# Fitting a minibinder to a strand edge and its neighboring helix

A binder at this site has to satisfy two kinds of chemistry at once. An exposed strand edge needs backbone hydrogen bonds, while the helix beside it mixes greasy and aromatic side chains with polar and acidic ones. The target is an EsaB/YukD family protein from an uncultured Blautia species, possibly a single domain of it.

Target sequence: MRPFIIVSVQDEVGKFSYDMEIPTDIPVTQVTVNIAEVLNYYHKKEVMPMIGCRLWNKRTGKIISPDSTFAKEGIWQGDIIQIKR

Starting binder, 84 residues: VSRRAPDSPEDRAAVMAILRALARAQGLELAADAAGPPLTPFLVRRQDEDGDKDSRFYSVPVADGDRYLLVIDEDGRSELVRAN

The two are predicted to dock like this:
């Protein structure tokens, strides 16, 4: 079974929130694409581009490195992650 | 309480049947076949006034390099939409 955590994913300003199961062992770049896909789906339009976005962890105040994984970045169950342009 | 989607051969076959039907209805040619890597869902929960709503999302490559998203909600409704 692949390890995962559940995080709260938010749009850039924190107006909308969704809970997502995130595998902790896949590239953050892929996680970022998946988050953008979900936001665009629920907003019924392209609110986030598929490339060039970053993930920001509210607890740490830091951008999550795209060259990493959630496991290596030390993301916790229940962290709040905002996707940013 | 919702969990990760089952990864049984039966569940994967059912998902692929749904995907093929929706792709055919839209005239899409899928890039991968059953011999390629299995599609891995990611689970999303959205809370609304009637409680939590769980959906499974699959990122789907098509033959021309576009990306599509297969969404299957907990009520069994499915749709295939362009991911851009």
């Amino acid at each position: 079974m692949r390890p995962f955590i559940i995080v709260s994913v938010q749009d850039e300003v924190g107006k909308f929130s969704y809970d997502m199961e995130i595998p902790t062992d896949i590239p953050v770049t892929q996680v970022t694409v998946n988050i953008a896909e979900v936001l665009n789906y629920y907003h019924k339009k392209e609110v986030m581009p598929m490339i060039g976005c970053r993930l920001w962890n509210k607890r740490t105040g830091k951008i999550i490195s795209p060259d990493s994984t959630f496991a290596k970045e030390g993301i916790w169950q229940g962290d709040i992650i905002q996707i940013k342009r | 309480v919702s969990r990760r989607a089952p990864d049984s051969p039966e569940d994967r076959a059912a998902v692929m049947a749904i995907l093929r039907a929706l792709a055919r209805a839209q005239g899409l040619e899928l890039a991968a076949d059953a011999a390629g890597p299995p599609l891995t869902p990611f689970l999303v929960r959205r809370q609304d006034e009637d409680g939590d709503k769980d959906s499974r999302f699959y990122s789907v490559p098509v033959a021309d390099g576009d990306r599509y998203l297969l969404v299957i909600d907990e009520d069994g409704r499915s749709e295939l939409v362009r991911a851009n």

The binder's first strand pairs with the target's Asp19 and Glu21, and the rest of its sheet covers the target helix around Glu37, Val38, Tyr41 and Tyr42. All structures and effects here are computed, and none has been checked by experiment. Each mutant is built on and compared with the baseline, the best design up to that point.

## 1. R4H, L43K and F57R

The binder's Arg4 touches the target's Phe4 and forms a salt bridge with Glu21. Binder Leu43 also meets Glu21, and binder Phe57 lies against the target's Val38, Tyr41 and Tyr42. Together, the changes are predicted to diminish binding severely, and no reliable complex emerges. Putting a charge on that hydrophobic patch is a plausible cause, though it cannot be separated from the other changes.

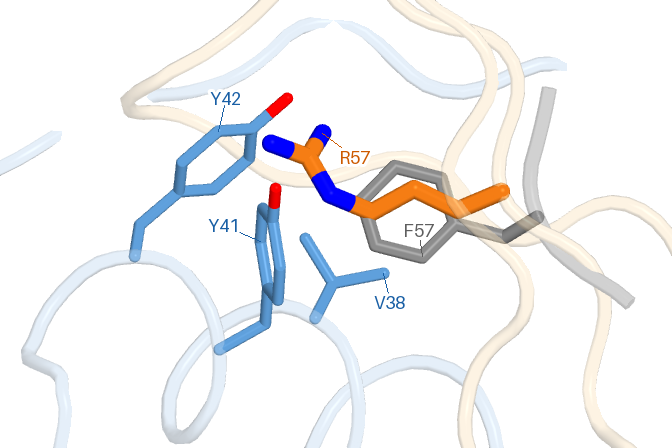
F57R laid onto the earlier pose near target Val38, Tyr41 and Tyr42, with the old side chain gray, the new one orange and the target blue. Each close-up shows one of several predicted models, with close polar atoms joined by dashes; only those that persist from model to model count as bonds in the text.

## 2. S59P

Ser59, in the binder's second strand, hydrogen-bonds to the target's Glu37. Predicted binding is essentially unchanged, and the baseline stays. Proline makes no lasting contact, so the bond appears dispensable, perhaps because binder Arg67 also engages Glu37.

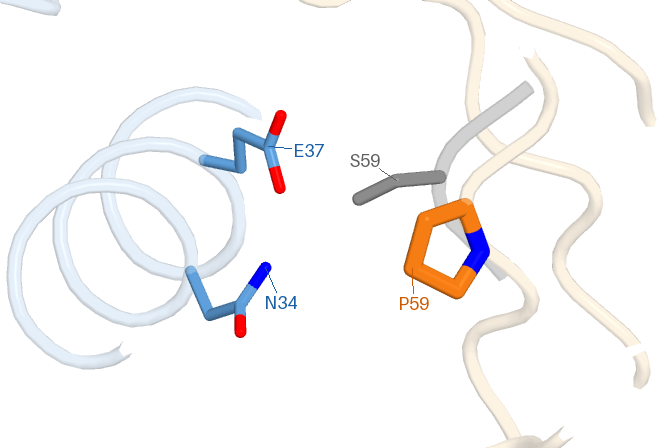
S59P beside target Asn34 and Glu37.

## 3. V44I

From the binder's pairing strand, Val44 contacts the target's Met20, Val38 and Tyr42. Predicted affinity falls, so valine remains. Isoleucine keeps the same partners, but binder Phe42 loses Met20 and binder Arg4 loses its contacts, despite some gains elsewhere. The extra carbon may nudge an already snug interface.

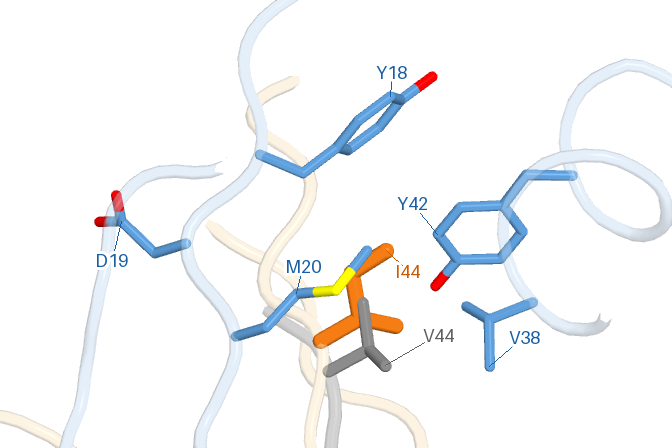
V44I among target Met20, Val38 and Tyr42.

## 4. R4Y

This change replaces the binder's loop arginine that reaches the target's Phe4 and Glu21. It is computed to be roughly neutral and is not adopted. Tyrosine only grazes Glu21, suggesting that this peripheral salt bridge contributes little.

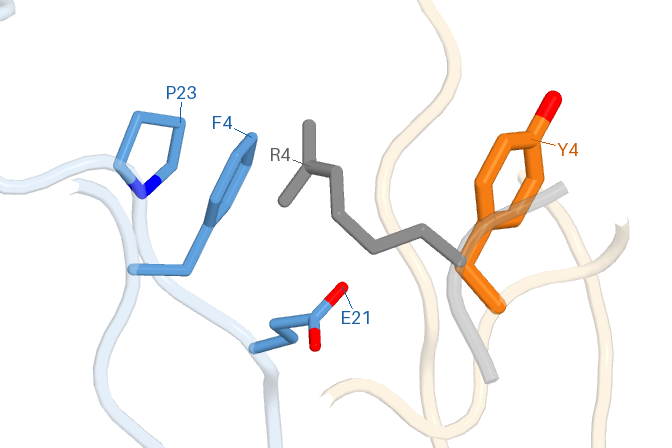
R4Y near target Phe4, Glu21 and Pro23.

## 5. F42I, L43A and F57M

The binder's Phe42 rests on the target's Met20, Asn34 and Val38, while Leu43 lies along target Glu21 and Phe57 covers the helix. Predicted binding is reduced, and the set is dropped. Ile42 and Met57 keep their predecessors' partners, and Ala43 retains only the backbone bond. Smaller side chains may fill the interface less well, but no single change can be blamed.

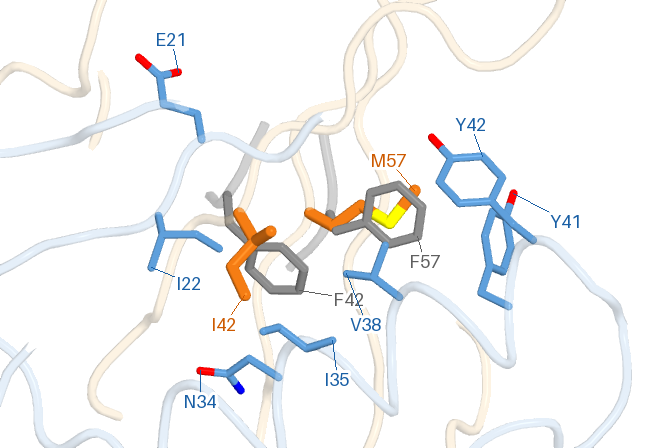
F42I and F57M with target Ile22, Asn34, Ile35, Val38, Tyr41 and Tyr42.

## 6. F42I

Here the binder's Phe42, between the target's Met20, Asn34 and Val38, changes alone. Predicted binding is improved, and this becomes the baseline. Isoleucine gives up Val38 but reaches the target's Ile22 and Ile35, so a branched side chain seems to fit between strand and helix better than a flat ring. The previous loss therefore probably involves L43A, F57M or both.

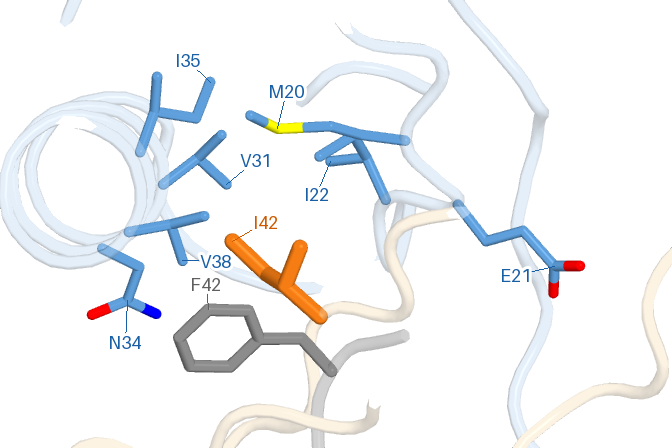
F42I amid target Met20, Ile22, Asn34, Ile35 and Val38.

## 7. T40D

Thr40, in the binder loop leading into the pairing strand, touches the target's Pro23. The change is computed to be unfavorable and is discarded. Aspartate forms a salt bridge with the target's Arg2, but the Pro23 contact goes, and binder Ile42 loses target Ile35. An exposed ion pair apparently cannot repay the lost nonpolar contact.

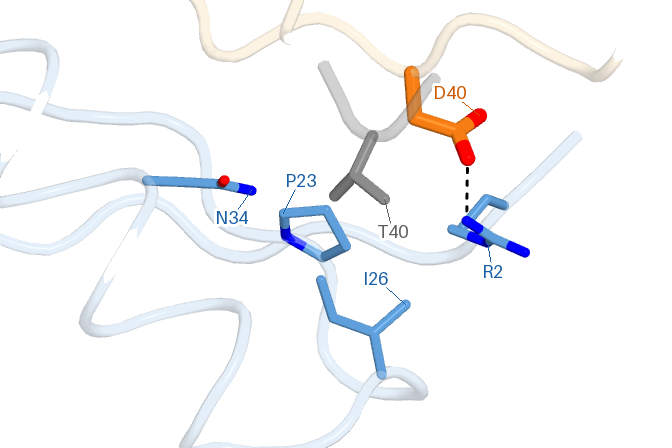
T40D near target Arg2, Pro23, Ile26 and Asn34.

## 8. L39G

The binder's Leu39, in the same loop, has no consistent contact with the target. With glycine, predicted affinity falls, and leucine is kept. Glycine finds no partner either, so direct contacts do not explain the result; a more flexible loop is one possibility.

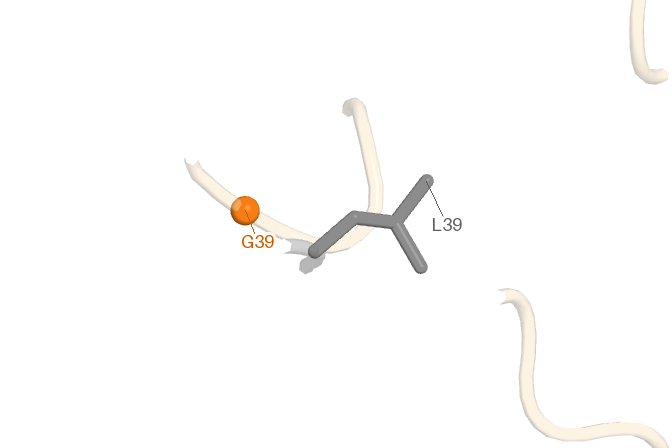
L39G, with no target residue close enough to be drawn.

## 9. D7E

The binder's Asp7 just brushes the target's Met1 and Arg2. Predicted binding stays about level, as does the choice of baseline. The longer acid makes no persistent contact, and there was probably little to lose.

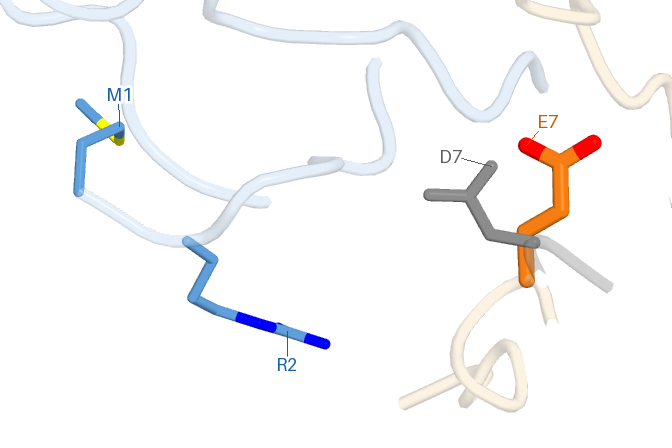
D7E near target Met1 and Arg2.

## 10. S2K, S59Y and V81L

In the binder, Ser2 has no regular partner, Ser59 bonds to target Glu37, and Val81 touches target Tyr41. Predicted affinity falls sharply, and the mutant is set aside. With no dependable placement, new contacts cannot be read, but larger side chains at 59 and 81 could crowd the helix.

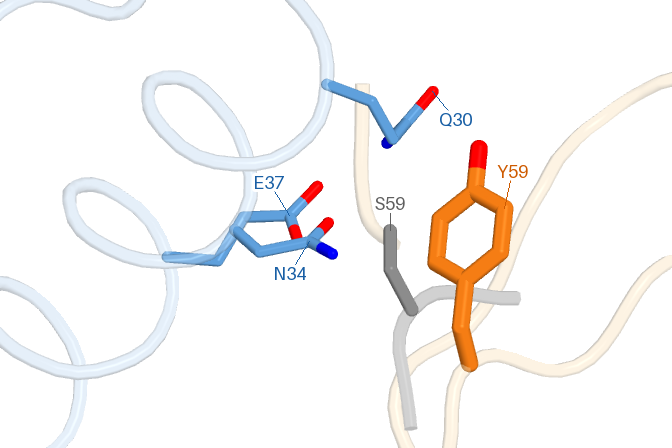
S59Y beside target Gln30, Asn34 and Glu37.

## 11. S59Y, R67H and A83I

The binder's Ser59, Arg67 and Ala83 all meet the target's Glu37, through a hydrogen bond, a salt bridge and simple contact, respectively. The combination is computed to be strongly unfavorable and goes no further. The binder's position becomes uncertain, perhaps because Glu37 loses its charged partner while gaining bulky neighbors.

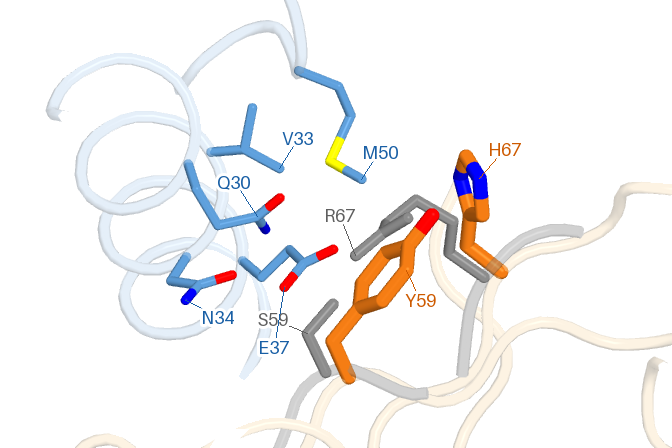
S59Y and R67H around target Asn34 and Glu37.

## 12. I42A

The binder's Ile42 sits among the target's Met20, Ile22, Asn34 and Ile35. Alanine is predicted to diminish binding greatly, so isoleucine stays. The methyl group only skims target Glu21, the binder shifts, and its Arg46 loses target Tyr42. Filling this hydrophobic recess seems to hold the whole arrangement in place.

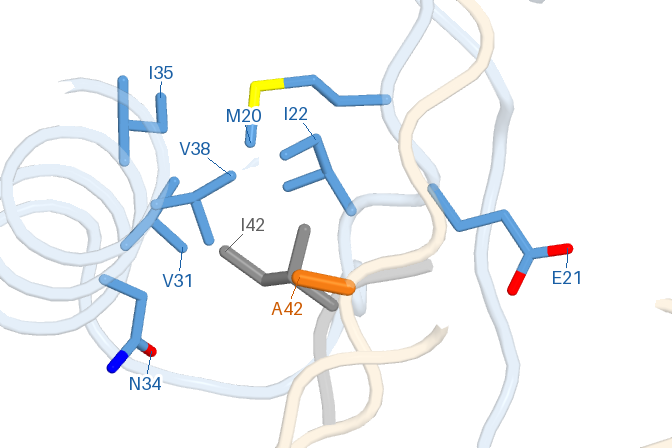
I42A with target Met20, Glu21, Ile22, Asn34 and Ile35.

## 13. T40F

The binder's Thr40, resting on the target's Pro23, now becomes aromatic. Predicted affinity rises, giving a new baseline. The ring keeps Pro23 and extends to the target's Ile26, Gln30 and Asn34, while binder Asp7 gains a salt bridge with target Arg2. Broader nonpolar coverage likely explains the gain, consistent with aspartate's poorer showing.

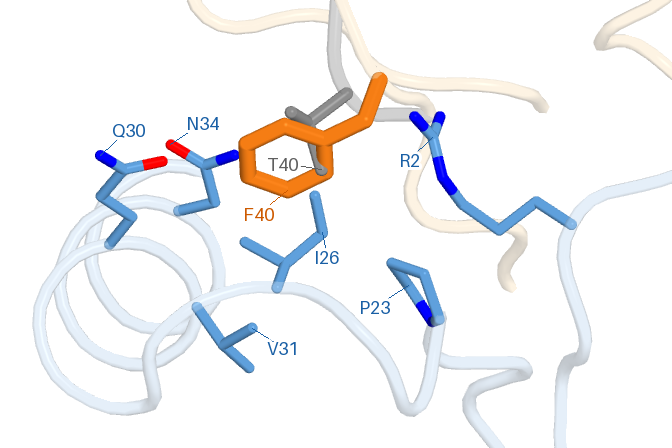
T40F against target Pro23, Ile26, Gln30 and Asn34.

## 14. R46Q, S59Y and E79L

The binder's Arg46 lies on target Tyr18 and Tyr42, its Ser59 meets target Asn34 and Glu37, and its Glu79 hydrogen-bonds to target Tyr41. Predicted binding is drastically reduced, and the baseline holds. No trustworthy complex remains to inspect. Every mutant carrying Tyr59 has behaved this way, which suggests crowding, although that change is never made alone.

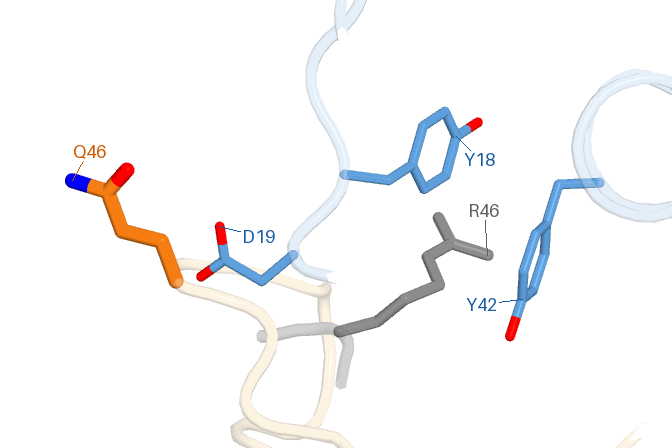
R46Q laid onto the earlier pose near target Tyr18, Asp19 and Tyr42.

## 15. P38L, L43T and S55T

The binder's Pro38 has no stable partner, Leu43 touches target Phe4 and Glu21, and Ser55 lightly contacts target Tyr42. This set is predicted to boost binding and joins the baseline. Leu38 reaches the target's Gln30, Thr43 keeps only the backbone bond to Glu21, and Thr55 remains marginal. The added loop contact or threonine's preference for strands could help, but the credit cannot be divided.

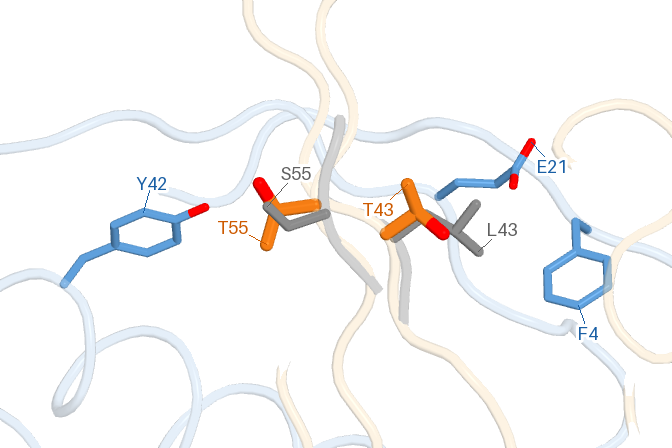
L43T and S55T near target Phe4, Glu21 and Tyr42.

## 16. F40T

The binder's Phe40 now spans the target's Pro23, Ile26, Gln30, Val31 and Asn34. Restoring threonine is computed to be unfavorable, so phenylalanine is retained. Thr40 hydrogen-bonds to target Arg2 and touches Phe4 and Pro23, but leaves the helix, and binder Leu38 loses Gln30. Again, a polar link to Arg2 seems a poor trade for nonpolar coverage.

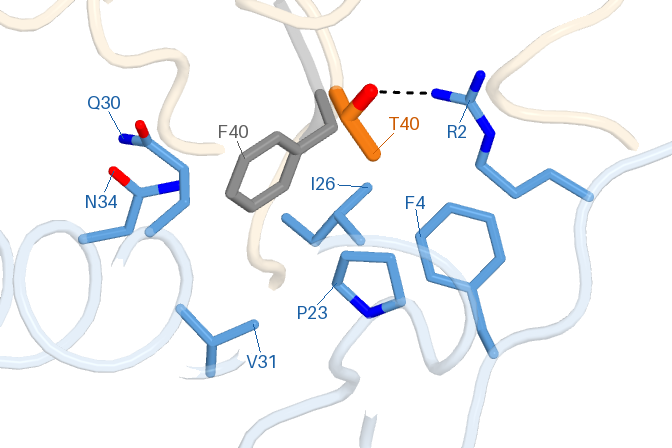
F40T with target Arg2, Phe4, Pro23, Ile26, Gln30, Val31 and Asn34.

## What this target wants

The best design is mutant 15, carrying P38L, T40F, F42I, L43T and S55T. Its modelled interface is confident, and its predicted binding is far better than the starting binder's.

Final sequence: VSRRAPDSPEDRAAVMAILRALARAQGLELAADAAGPLLFPITVRRQDEDGDKDTRFYSVPVADGDRYLLVIDEDGRSELVRAN

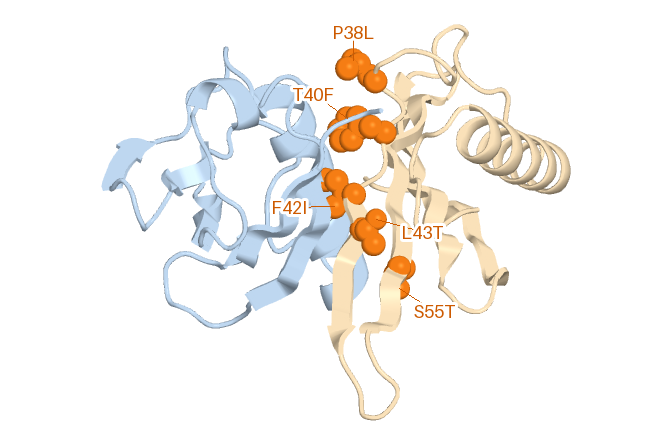
The final complex, with the target pale blue, the binder pale orange and side chains that differ from the start as orange spheres.

The predictions favor a binder strand whose positions 43 and 45 pair with the target's Glu21 and Asp19, flanked by well-fitted hydrophobic side chains. Binder position 42 does best with isoleucine, reaching target Met20, Ile22 and Ile35. Position 40 prefers phenylalanine stretching from target Pro23 to the helix, and position 44 prefers valine to isoleucine.

Over the helix, the favored design keeps binder Phe57 on target Val38, Tyr41 and Tyr42, with binder Leu69, Val71, Glu79 and Val81 around Tyr41 and binder Arg67 opposite Glu37. Support for these is weaker, since none was changed alone.

The predictions argue against alanine at binder position 42, a small polar or acidic residue at 40, glycine at 39 and, more tentatively, tyrosine at 59. Peripheral polar contacts appear to matter much less than closely filling the space between the target's strand and helix.